# Editing a minibinder against a ClbS/DfsB family protein

The target was a ClbS/DfsB family four-helix bundle protein.

Target sequence: MTLDEILQDIQALEEDLNSYERKYGVLSETFYESYLNGEEPAEEAWVLDWNDWAGTYEIWLERHKQYQELISTFKKQAPLSELIRRTAYRESISFSA

Starting binder: DDDDDERRRRERYRFRRRIFRAALPFLRGIPYREIRDFFQRFFDENPDLTLAELVAVLTPELIPFIRSYYGPDFDDSDEAALRAALAAAAA

Predicted starting complex, target first:
């Protein structure tokens, strides 16, 4: 995925995560810790939301990992200020094989 | 009864969790909304299956879905790895 595609995805993920956070009153990281501990929703109405919330957060984590990998690779070649200059001028940044 | 309904709810939650976590490493290059829409539709269409049944139904649907995004970059070795991961999730 290109940097622009990763950022578009992160924005879409955060829209859905924000909706869950508003509905359930905790940040996604707090919910996800409960999820990893094997804790389960007490309400039937929450089952679909909690599965979807967890899946959305896992993809969000993966996109952030992909983002960090791109940043790490770029930093070997140039300062981050140069990356920001290129992205501000809409230059494509990608490490797809 | 109510205890059976609660047990089925907990099973649905646990099965979906195991399946999604097994599939996730193979979805890294697919846009989020496409992943979301695929799995929401899949689970809506298959609400009360056992874990083994879910994997059996999912596997032939998930492979073409992934190939539609990766083309030849998802080769027979990747397909075998996906099948193994889903089978392990059902074990």
């Amino acid at each position: 995925m290109t940097l622009d595609e990763i950022l578009q995805d992160i924005q879409a993920l955060e829209e859905d995560l924000n909706s869950y956070e508003r509905k359930y009153g905790v940040l996604s990281e707090t919910f996800y810790e409960s999820y990893l501990n094997g804790e389960e929703p007490a309400e039937e109405a929450w089952v679909l939301d909690w599965n979807d919330w967890a899946g959305t957060y896992e993809i969000w984590l993966e996109r952030h990992k992909q983002y960090q990998e791109l940043i790490s690779t770029f930093k070997k070649q140039a300062p981050l200020s140069e990356l920001i200059r290129r992205t501000a001028y809409r230059e494509s940044i990608s490490f797809s094989a | 009864d109510d205890d059976d309904d609660e047990r089925r709810r907990r099973e649905r939650y646990r099965f979906r969790r195991r399946i999604f976590r097994a599939a996730l490493p193979f979805l890294r290059g697919i846009p989020y909304r496409e992943i979301r829409d695929f799995f929401q539709r899949f689970f809506d269409e298959n609400p009360d299956l056992t874990l083994a049944e879910l994997v059996a139904v999912l596997t032939p649907e998930l492979i073409p879905f992934i190939r539609s995004y990766y083309g030849p970059d998802f080769d027979d070795s990747d397909e075998a790895a996906l099948r193994a991961a889903l089978a392990a999730a059902a074990a």

Every structure and outcome here was predicted by computation, with no binding measurement behind it.

## R10L/Y13W

R10L/Y13W was disfavored by the calculation, so the starting design stayed. In the binder's first helix, Y13 had nestled among target Y35, E40, P41, V47, W50 and N51. Tryptophan lost the W50 contact and a backbone hydrogen bond to N51, perhaps because its larger ring fitted less well. Binder L10 only grazed the target.

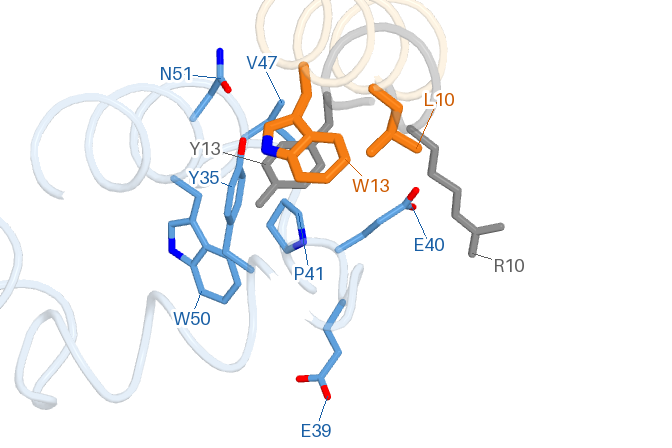
R10L/Y13W near target Y35, W50 and N51, with old side chains gray, new ones orange and target residues blue. The close-ups each come from a single predicted structure, whose polar contacts are dashed; some don't hold up in repeat predictions, and the text doesn't count them.

## Y13F/R28E

With Y13F/R28E, the modelled interface improved, and both edits were kept. Binder F13 preserved the tyrosine's packing, suggesting that the hydroxyl was dispensable. In the binder's loop, E28 kept backbone hydrogen bonds to target R63 and Q66, but gave up salt bridges to E62 and E69 and exchanged a like-charge neighbor, K65, for another, E62. These contacts do not readily explain the gain.

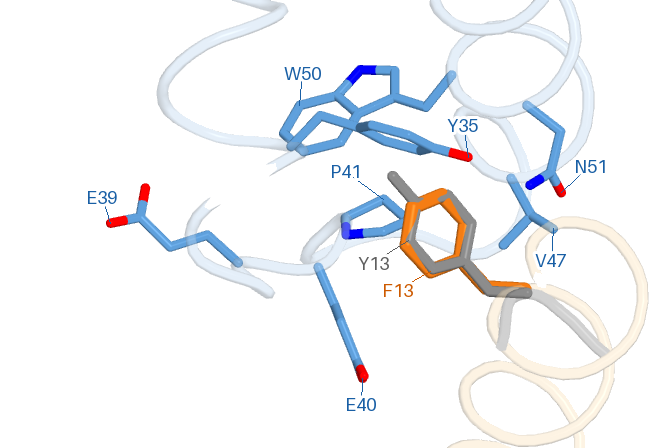
Y13F among target Y35, P41, V47 and W50.

## R10D/F13M

R10D/F13M was strongly disfavored against the best design so far. Methionine packed only against target V47, where the ring had covered a broad patch. Binder D10 made no lasting contact, and its negative charge may have suited the acidic surroundings poorly.

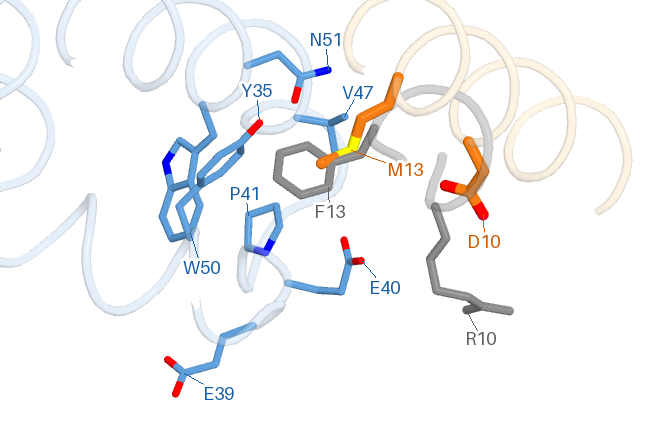
R10D/F13M near target E40, V47 and N51.

## R10W/L24F

The modelled interface deteriorated sharply with R10W/L24F. Binder W10 spread over target E40, P41, E44 and V47, while position 24, farther along the helix, shifted from target E58 to I59 and E62. Binder R14 stopped packing against target E40, and binder Q40 lost its hydrogen bond to target D52. The added bulk may have displaced useful interactions.

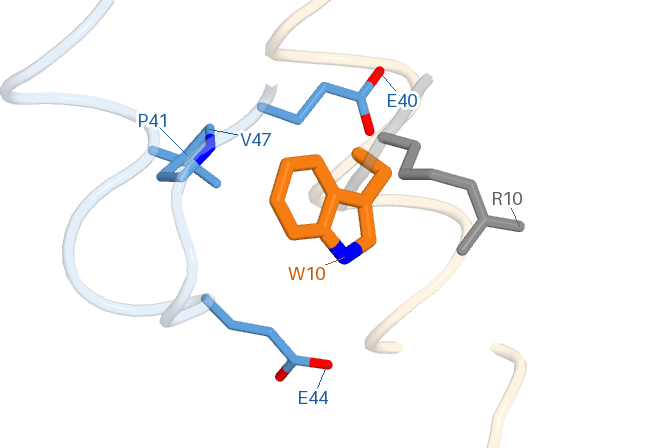
R10W beside target E40, P41, E44 and V47.

## R17K/R21Q

R17K/R21Q was favored and became the best design so far. In the first helix, K17 stayed against target Y35 and added a hydrogen bond to its backbone. Binder Q21 surrendered arginine's salt bridge to target E58 and hydrogen bond to target Y32. Lysine's new bond may have helped, but neither edit was tested alone.

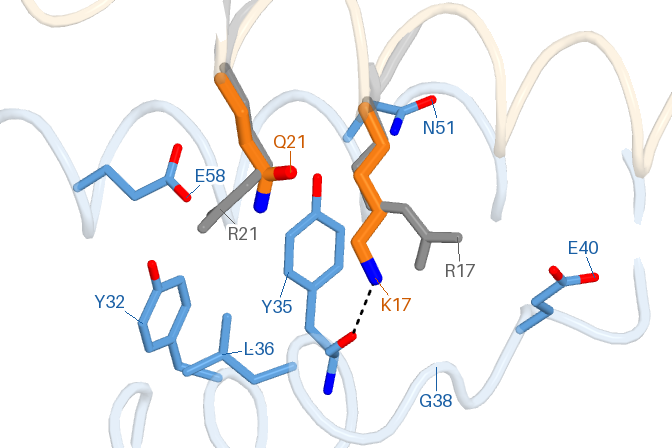
R17K/R21Q near target Y32, Y35 and E58.

## R14K/R16K

R14K/R16K made the modelled interface much worse. Binder K16 gained a salt bridge to target D52, but K14 lost arginine's packing and salt bridge with target E40. The bridge from binder R12 to target E44 also disappeared. Charge was unchanged, so arginine's reach and flat, hydrogen-bonding head probably mattered at one or both positions.

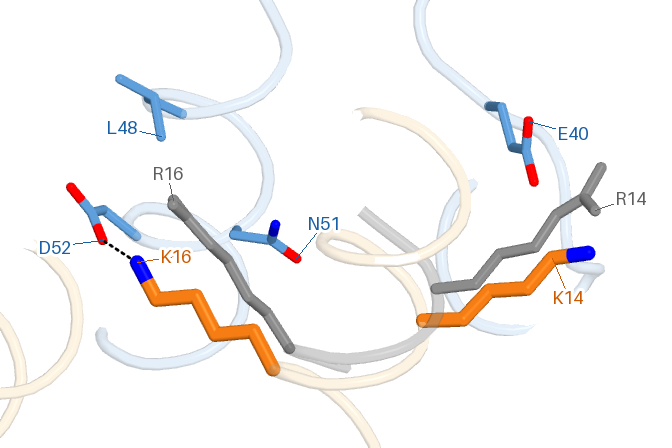
R14K/R16K beside target E40, N51 and D52.

## F20L/G29Y

F20L/G29Y left the prediction essentially unchanged and was not carried forward. Binder F20 had rested on target G55 and I59, whereas leucine met N51. In the loop, Y29 reached target Q66, and binder L24 picked up target I59. These gains may have offset the contacts lost.

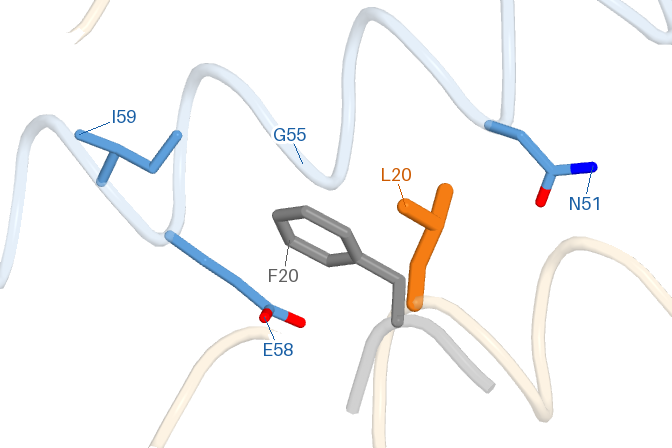
F20L near target N51, G55 and I59.

## R16G/K17E

R16G/K17E was heavily disfavored. Binder R16 had leaned on target N51, and K17 on target Y35, but the mutant could not be placed reliably, leaving its contacts unknown. Glycine may have weakened the helix, and glutamate may have been repelled by the acidic target.

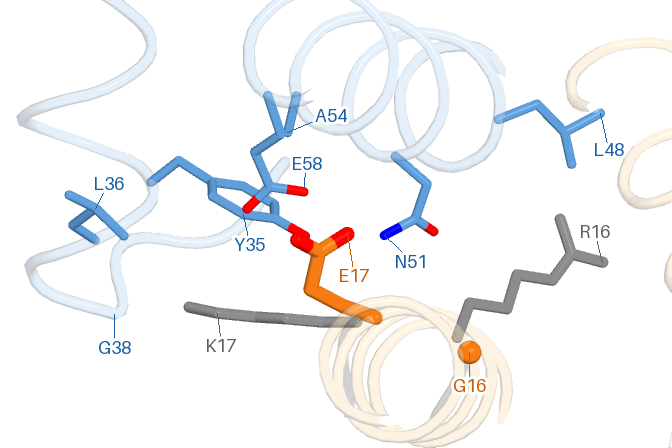
R16G/K17E laid onto the earlier design's pose, near target Y35, N51 and E58.

## F13R/R33N

For F13R/R33N, the prediction deteriorated greatly, and no dependable binding geometry emerged. The edits replaced the binder's well-packed ring and a second-helix arginine that touched target A12. A charged, flexible side chain was probably a poor substitute against target P41, V47 and W50.

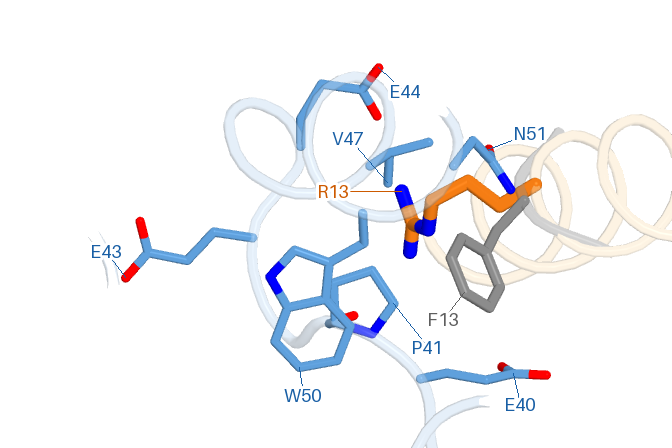
F13R superimposed on the earlier design's pose, near target P41, V47 and W50.

## F13N/L24H

The F13N/L24H mutant was strongly disfavored, and its position on the target was uncertain. Small, polar asparagine was unlikely to reproduce the ring's broad packing. Replacing binder L24, which had lain against target E58, may have added to the cost.

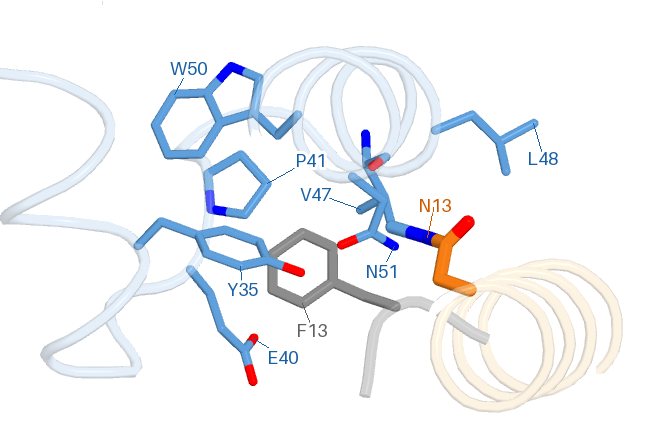
F13N with target Y35, V47, W50 and N51.

## R9Y/R33E

R9Y/R33E improved the modelled interface, and both edits went forward. Binder Y9 retained arginine's hydrogen bond to the backbone of target A42 and its packing against E43, E44 and V47. Binder E33 still touched target A12. Neither site seemed to require positive charge, and a new salt bridge from binder R10 to target E40 suggests that the benefit was partly indirect.

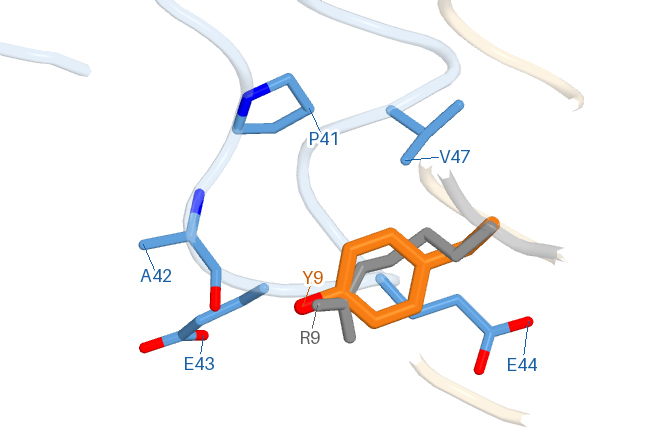
R9Y beside target A42, E43, E44 and V47.

## I35M/R36A

With I35M/R36A, the modelled interface deteriorated markedly. In the second helix, methionine kept isoleucine's contact with target I59, but alanine could not replace the salt bridge to target D16. Binder Y32 also lost packing against target D16 and T56, so R36 may have helped hold this region in place.

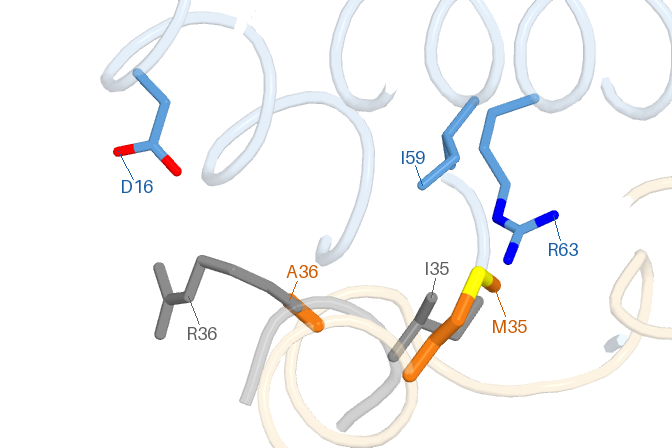
I35M/R36A near target D16, I59 and R63.

## K17M/Q40H

K17M/Q40H was disfavored by a wide margin. Binder M17 added packing against target N51 and A54 but could not donate lysine's hydrogen bond to the backbone of Y35. In the second helix, H40 still hydrogen-bonded to target D52 and now packed there too. The lost bond is a plausible cause, though histidine may have contributed.

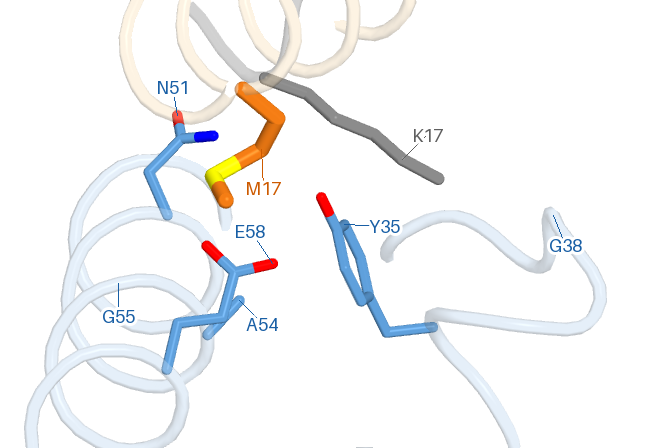
K17M among target Y35, N51 and A54.

## F13M/R14Y

F13M/R14Y brought a steep deterioration in the modelled interface. Methionine lost the ring's packing against target Y35, E40 and W50. Binder Y14 found no stable partner, forfeiting the salt bridge to target E40. Either loss could have been costly.

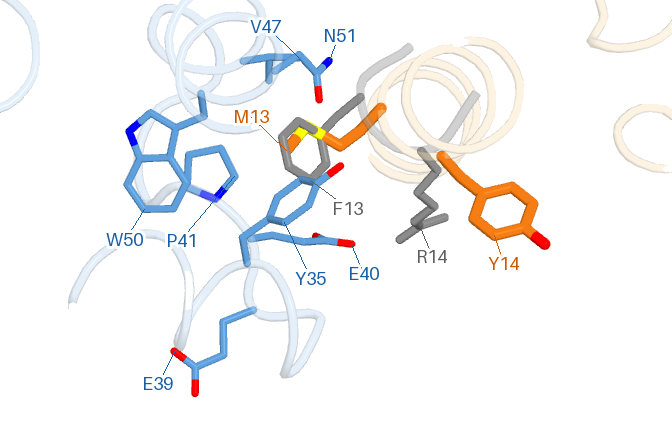
F13M/R14Y near target Y35, E40 and W50.

## Y32F/I35G

Y32F/I35G was strongly disfavored by the calculation. Binder F32 kept tyrosine's packing but, lacking the hydroxyl, lost hydrogen bonds to target D16 and T56. Glycine removed binder I35's contact with target I59 and may have loosened the second helix. Unlike at binder position 13, removing a hydroxyl here broke side-chain hydrogen bonds, although their value was not isolated.

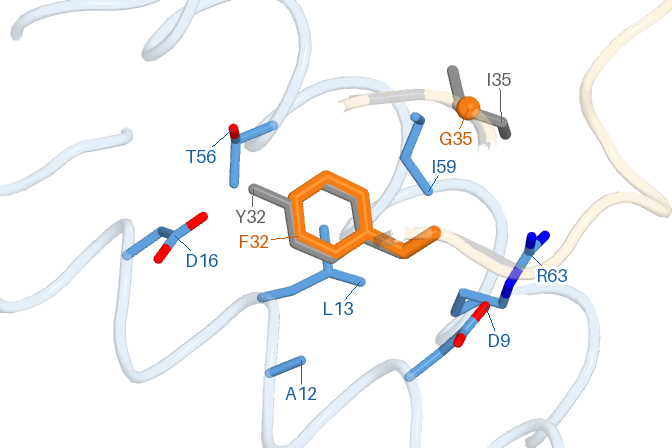
Binder Y32F/I35G near target D16, T56 and I59.

## R10Y/I30V

Under R10Y/I30V, the modelled interface deteriorated substantially. In the loop, V30 preserved the backbone hydrogen bond to target R63. Binder Y10 traded the salt bridge with target E40 for wider packing and a hydrogen bond to the backbone of P41. Meanwhile, binder Y9 lost its hold on target A42 and E43, and binder R12 its bridge to target E44. As with tryptophan here, the ring may have unsettled its neighbors.

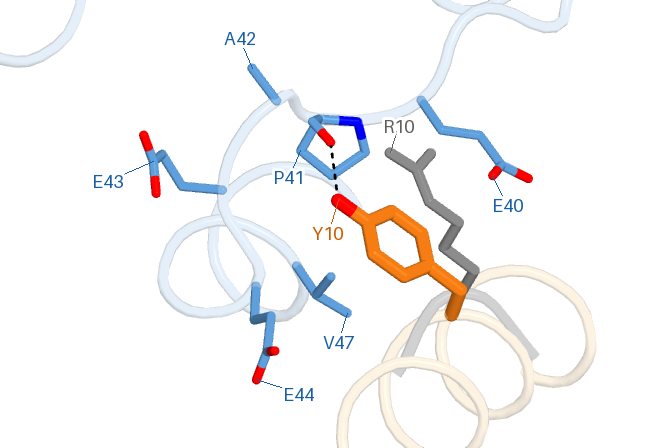
R10Y beside target E40, P41, E44 and V47.

## The final design

The best design overall carried R9Y/Y13F/R17K/R21Q/R28E/R33E. The calculation favored it strongly over the start and predicted its interface with confidence.

Final binder: DDDDDERRYRERFRFRKRIFQAALPFLEGIPYEEIRDFFQRFFDENPDLTLAELVAVLTPELIPFIRSYYGPDFDDSDEAALRAALAAAAA

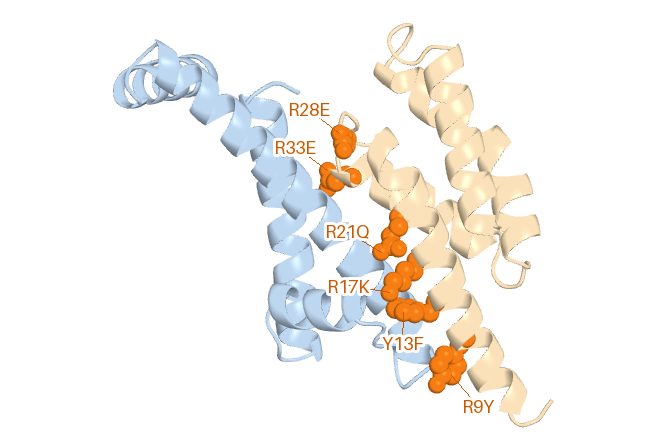
The final complex, with the target pale blue, the binder pale orange and side chains that differ from the start as orange spheres.

## What this target wants from a binder

Because edits came in pairs, preferences at single positions are inferences. In the binder's first helix, the predictions favored phenylalanine at 13, against target Y35, P41, V47 and W50. Around it, they favored arginines at 10, 12 and 14 to pair with target E40 and E44, and a hydrogen-bond donor such as lysine at 17 for the backbone of target Y35. Tyrosine suited position 9.

In the second helix, the favored designs kept tyrosine at 32, hydrogen-bonded to target D16 and T56, isoleucine at 35 against target I59, and arginine at 36 opposite target D16. The binder's loop held target R63 and Q66 through backbone hydrogen bonds, and binder positions 28 and 33 accepted glutamate.

The predictions argued against nonaromatic residues or tryptophan at binder position 13, large rings at 10, acidic residues at 10 or 17, and glycine within the contacting helices. Extra packing was repeatedly disfavored when it came at the expense of existing salt bridges and hydrogen bonds.